# Fitting a nanobody to the helical face of a Pcc1-like subunit

A glutamate on a helix of the KEOPS complex Pcc1-like subunit from Sulfolobaceae was ringed by hydrogen bonds from the starting nanobody. Beside it ran a largely hydrophobic strip with charged edges. Nothing was tested at the bench: all structures and binding effects here were computed.

Target: MSKIKIKYNTENSEEIYRSIKVDNIDLPDGMKINVNKGDNYIEIYIEMEIKSSKDILTLRNTADEILAHIEVIEKVISNVNS

Starting nanobody: QVQLVESGGGSVQAGGSLRLSCAASGSTFSIYIMGWYRQAPGKQRELVAAITSSGRPAYADFVKGRFTISRDNAKNTVYLQMNSLKPEDTAVYYCKAERPRWLRGSGDADYWGQGTQVTVSS

Co-folded model of the target and the binder:
Amino acid sequence: MSKIKIKYNTENSEEIYRSIKVDNIDLPDGMKINVNKGDNYIEIYIEMEIKSSKDILTLRNTADEILAHIEVIEKVISNVNS
Amino acid sequence: QVQLVESGGGSVQAGGSLRLSCAASGSTFSIYIMGWYRQAPGKQRELVAAITSSGRPAYADFVKGRFTISRDNAKNTVYLQMNSLKPEDTAVYYCKAERPRWLRGSGDADYWGQGTQVTVSS
């Protein structure tokens, strides 16, 4: 069982939490995601059973996509033109 | 280098629908966050919707429920389906491609299309 922990500092933790929780329904086999929020942060725990090198790549790609999803949520909240 | 070309704009009466397309060429499309922005005369450019490389969308509050962003990585294209259009949606719509913040290196740039006009008459 391999784990990734992400701690993301944000003032928009409630809105990000709601958006991520809804979107994490269809997980790859052997993967679990737990999301916790605080006042100024989100913590994300990704666990996956590793049977092959493909599973390591899947774990990494999942983490990257969660971070990208947080980024787009924050952009629409602030409506930043960057 | 990525080039973006928007299409699908035009004139429509209030309550109507339009589908915008943004075709990308150049670098690998699938690594980019894609976004639609709009700018009405005399206003600042504002984000309408964005979508991650895997298809996770986010929407500005003012358009949620009426517009849908989607992407087709095989066709290097991002779409904005615009339903229930209102006169206040009148603007030039721009497509944008950018790398996720933590993956962006010093040589990476944001890429913009030249825009497509959407005009909604009452």

Numbering is sequential along each chain, not by an antibody scheme. Substitutions always belong to the binder, and the residues they contact belong to the target. The glutamate was E65, and the strip included A68, V72, I73 and V76. Each variant was compared with the working design, initially the starting nanobody.

## CDR2 and the helix beneath it

The first variant combined T52R, A58F and P100F. T52 had hydrogen-bonded to E65 and rested on A68, H69 and V72; A58 had covered V72, I73 and V76; P100 had grazed A68 and E71. Predicted affinity was far lower. No reliable pose emerged, perhaps because larger side chains crowded a close fit.

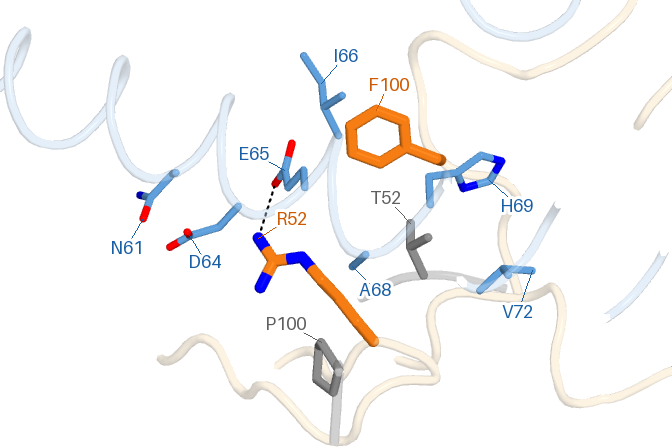
T52R and P100F near target E65, A68 and V72, with old side chains gray, new ones orange and target residues blue. Only one of the repeated predictions is pictured each time, with dashes for its possible hydrogen bonds; the description keeps to bonds found in a majority of the models.

Next came T52S, S53I, R56Y and R101W. Like T52, S53 had bonded to E65. R56 had touched H69 and bonded to the D23 backbone, and R101 to Y8 and the E71 backbone. The calculation strongly disfavored the set and could not place it. Lost hydrogen-bond donors may have contributed.

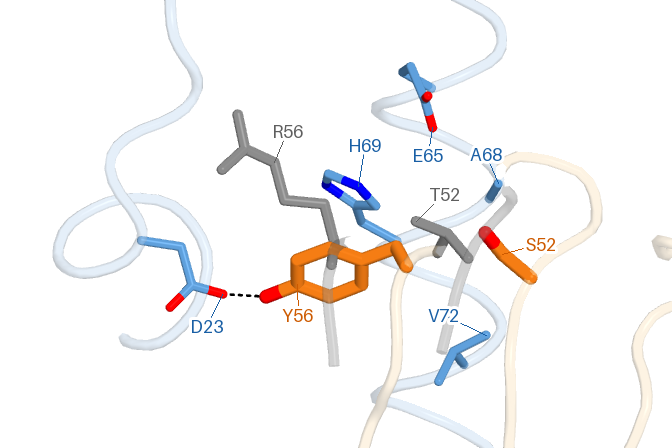
R56Y and T52S near target D23, E65 and H69.

P57R, Y59F, E98D and P100S altered light contacts from P57 to H69, Y59 to V76 and P100 to the helix, plus E98's salt bridge with K75. This was predicted to be very damaging, leaving the pose uncertain. A shorter aspartate might reach K75 poorly.

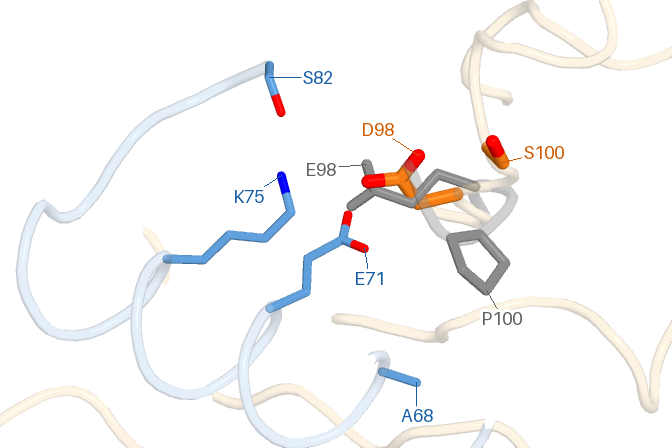
E98D and P100S near target E71 and K75, overlaid on the earlier pose.

A50M, S54Y, P57L and P100K replaced A50, which lay against V72, S54, which bonded to E65, and both lightly touching prolines. The variant badly underperformed in silico. Without a dependable pose, crowding by methionine or loosened loops remained guesses.

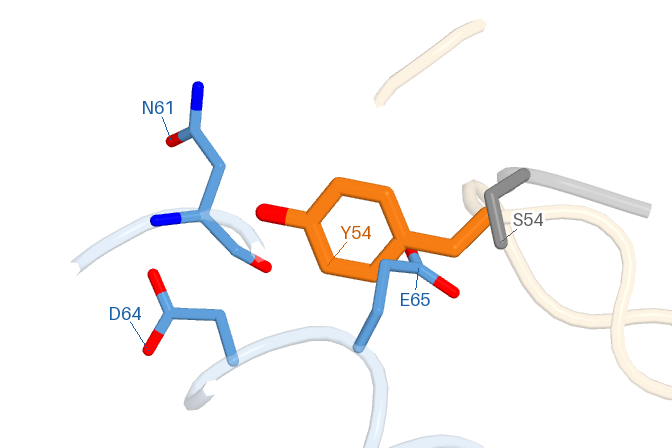
S54Y near target E65, overlaid on the earlier pose.

P57L, A58L and Y59W changed consecutive residues over H69, V72, I73 and V76. They were expected to hurt greatly, and no convincing complex formed. There may have been little room for extra bulk.

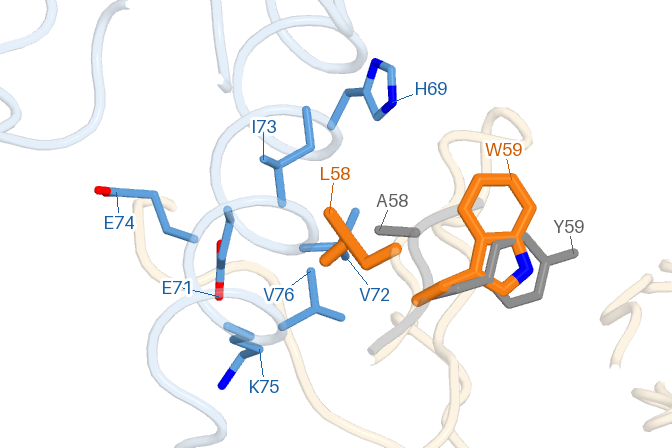
A58L and Y59W near target V72, I73 and V76, overlaid on the earlier pose.

## CDR1 and the loops on either side

I33W, T52M, A58I and W102V changed three residues touching V72, along with W102, which had bonded to D64 and leaned on L67 and A68. Predicted affinity fell steeply. The binder found no settled position, possibly because three enlarged side chains converged on one valine.

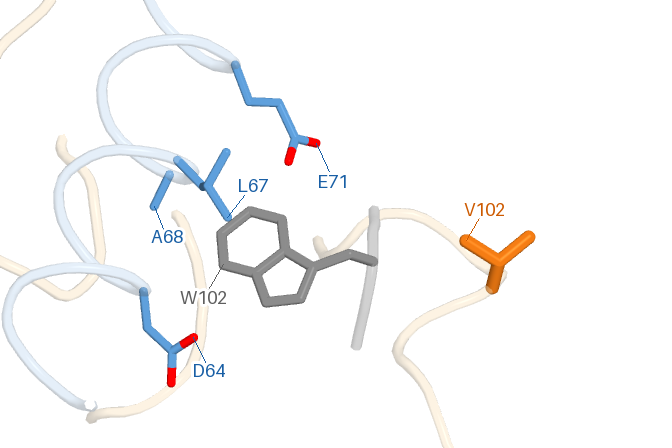
W102V near target D64, L67 and A68, overlaid on the earlier pose.

With I33E, R56I and Y59W, the affected contacts were to V72, to D23 and H69, and to V76, respectively. The result was heavily disfavored by the calculation, with no trustworthy pose. Adding negative charge and removing an arginine plausibly suited this acidic surface poorly.

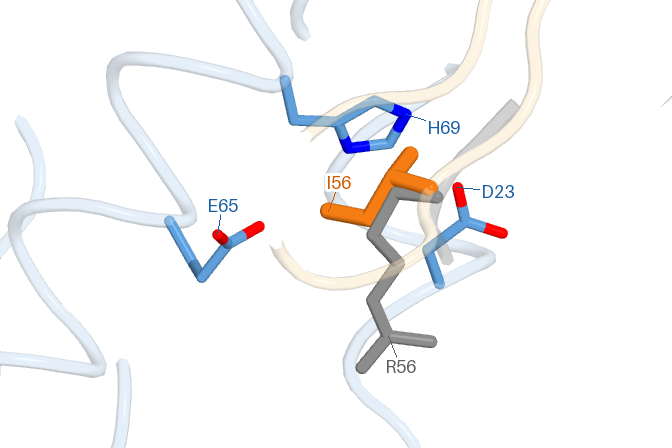
R56I near target D23, E65 and H69, overlaid on the earlier pose.

I33F, S53L and E98A replaced partners of V72, E65 and K75. The trio was predicted to be highly damaging and left the complex unresolved. Alanine cannot form the K75 salt bridge, one possible cause.

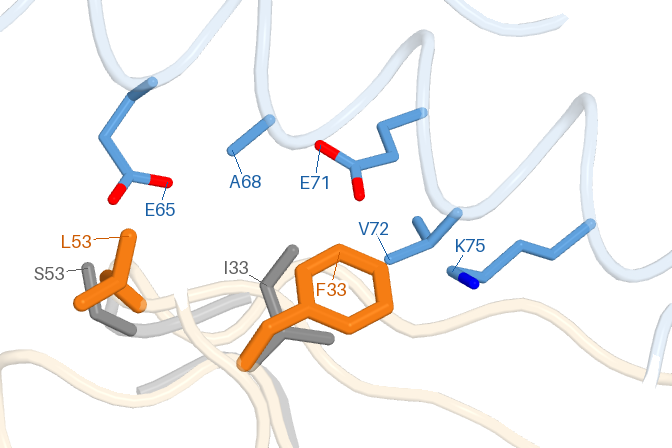
I33F and S53L near target E65 and V72, overlaid on the earlier pose.

T52Y, P57Y, A58N and R101A altered CDR2's contacts from E65 to V76 and R101's bonds to Y8 and E71. Predicted affinity was much lower, again without a credible pose. A ring at 52 and a polar amide at 58 may both have fitted the strip badly.

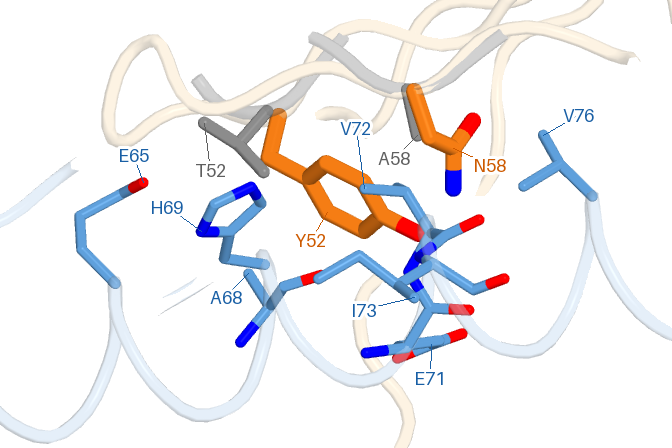
T52Y and A58N near target E65, V72 and V76, overlaid on the earlier pose.

I33M, S54H and W102I changed residues touching V72, E65 and the D64–L67–A68 patch, respectively. This variant outperformed the start in silico and became the working design. M33 reached E71 as well as V72, and H54 kept a hydrogen bond to E65. I102 touched only L67, and S53 lost its E65 bond. Flexible methionine may have fitted better, but the contacts did not clearly explain the gain.

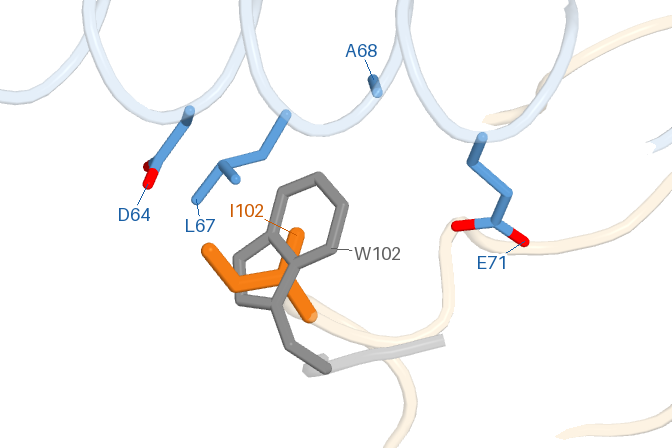
W102I near target D64, L67 and A68.

## Around E65 and the acidic edges

T52I, K96W and I102R replaced the threonine bonded to E65, a lysine close to the like-charged K75, and the isoleucine on L67. The combination was expected to hurt severely and could not be positioned reliably. Isoleucine is branched like threonine but lacks its hydroxyl, which may have mattered.

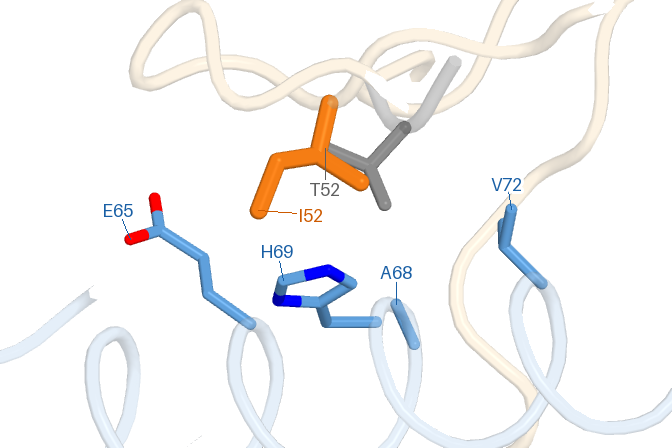
T52I near target E65, A68, H69 and V72.

S53R, H54Y, G55S and Y59L followed. S53 had only brushed E65, H54 had bonded to it, G55 had no steady partner, and Y59 had skimmed V76. The set was predicted to be advantageous, and all four were carried into the working design. R53 formed a salt bridge with E65, while Y54 lay against that glutamate and bonded to it through the backbone. Contacts at 55 and 59 were essentially unchanged. Charge pairing was a likely contributor, though not isolated. Tyrosine at 54 was evidently acceptable here, despite its earlier appearance in a disfavored set.

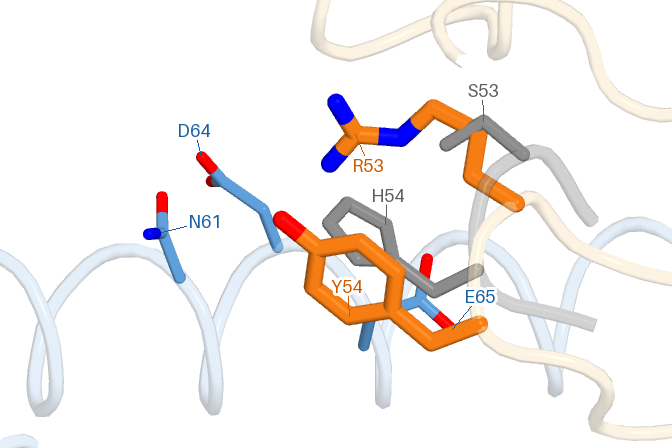
H54Y and S53R near target N61, D64 and E65.

A50G, R56H, L59G and P100I changed contacts with V72, D23 and H69, V76, and A68, respectively; by now R56 also formed a salt bridge with E65. Predicted affinity dropped sharply. The binder adopted a different pose, with H56 bonding to D64, I100 brushing E65, and G50 and G59 grazing the target's L57 and S53. Losing the arginine and trimming the hydrophobic contacts may have released the original fit.

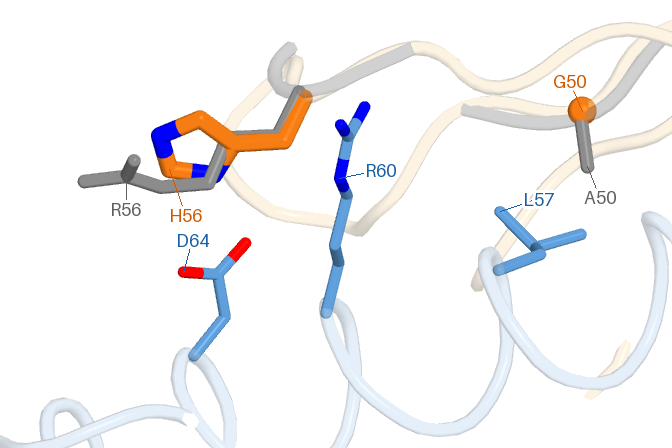
R56H and A50G near target L57, R60 and D64, with the old binder overlaid on the new pose.

Y54W, R56F, P100R and L103P replaced both Y54 and R56 at E65, the proline on A68, and a leucine skimming D64. The calculation disfavored this by a wide margin and gave no firm pose. Phenylalanine could reproduce none of R56's polar bonds, a plausible cost.

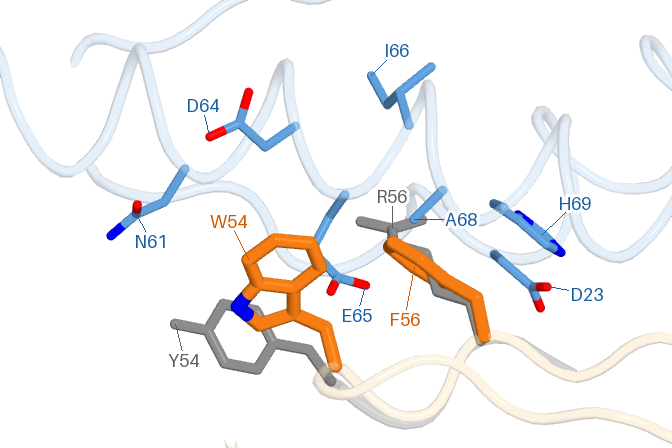
R56F and Y54W near target D23, E65 and H69, overlaid on the earlier pose.

M33L, T52I and A58G each altered a residue touching V72. Together they were predicted to be very damaging, and the placement became uncertain. Likely costs included T52's bond to E65 and A58's methyl group on the strip.

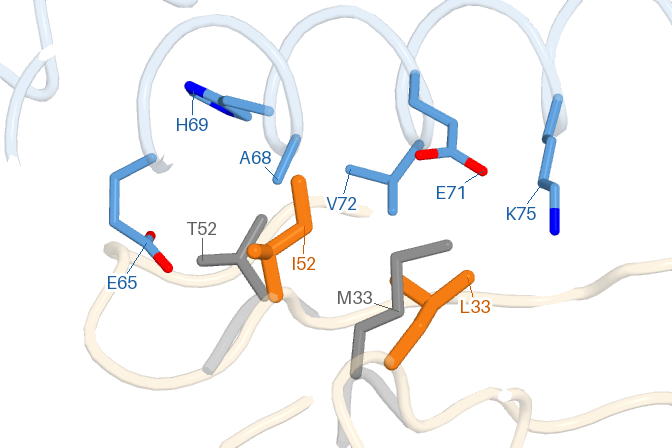
T52I and M33L near target E65, E71 and V72, overlaid on the earlier pose.

Y54T, L59P and L103Q changed the tyrosine on E65 and leucines lightly touching V76 and D64. The variant underperformed greatly in silico. T54 still touched E65, but both it and T52 lacked the earlier hydrogen bonds. P59 still grazed V76, Q103 had no steady partner, and M33 gained contact with K75. A weakened network around E65 probably contributed.

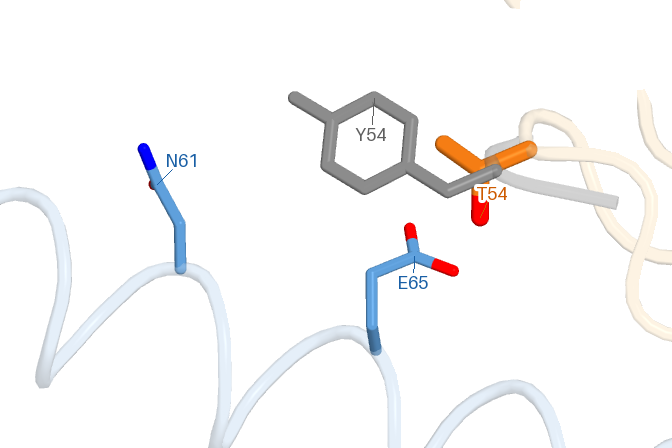
Y54T near target N61 and E65.

M33T, R53T, R56Y and I102R replaced the methionine on E71 and V72, both arginines paired with E65, and the isoleucine on L67. Predicted affinity was far lower. T53 had no steady contact, Y56 rested on D23 and H69 without polar bonds, and T33 and R102 made only glancing contacts. Framework Y37 gained contact with N81, and E98 no longer sat close to E71, but these changes apparently could not offset the lost salt bridges and looser packing.

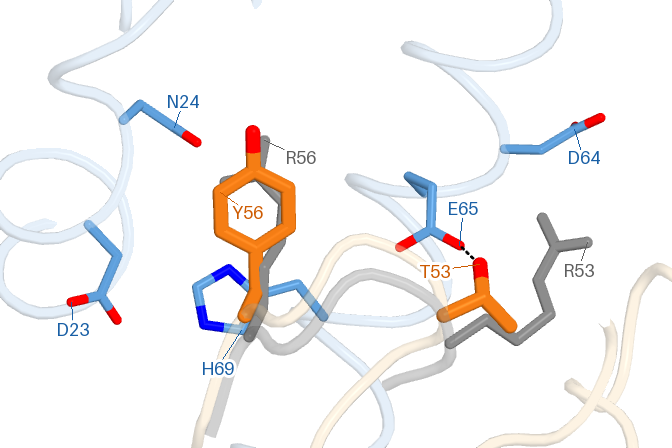
R56Y and R53T near target D23, E65 and H69.

## What the site asks of a binder

The best design carried I33M, S53R, S54Y, G55S, Y59L and W102I. Its predicted binding was far better than the start's, with moderate confidence in the modelled interface.

Final nanobody: QVQLVESGGGSVQAGGSLRLSCAASGSTFSIYMMGWYRQAPGKQRELVAAITRYSRPALADFVKGRFTISRDNAKNTVYLQMNSLKPEDTAVYYCKAERPRILRGSGDADYWGQGTQVTVSS

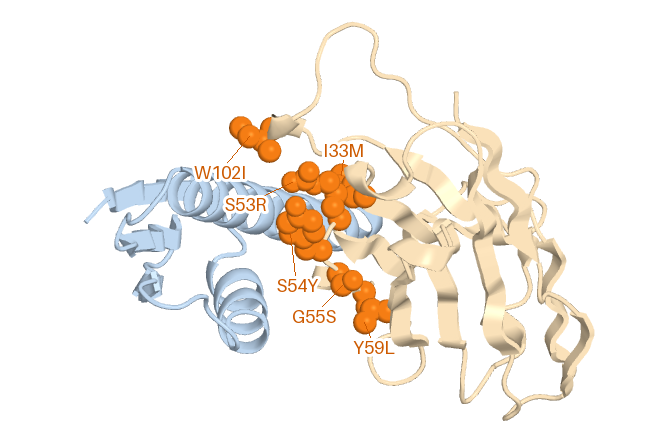
The final complex, target pale blue and binder pale orange, with side chains differing from the start as orange spheres.

The predictions favored surrounding the target's E65 with donors and positive charge: the binder's T52 hydroxyl, arginines at 53 and 56, and the backbone of Y54. Over V72, I73 and V76 they favored small alanines at 50 and 58, flanked by hydrophobic M33 and framework L47. At the edges, I102 covered L67, P100 met A68, and the binder's E98 and K64 paired with the target's K75 and E15.

Every variant that replaced T52, R56, A58 or P100 was strongly disfavored, although substitutions always came in groups and individual blame remained uncertain. The predictions argued against adding bulk over the hydrophobic strip, trimming its alanine partners to glycine, or stripping charge and hydrogen bonds from around E65.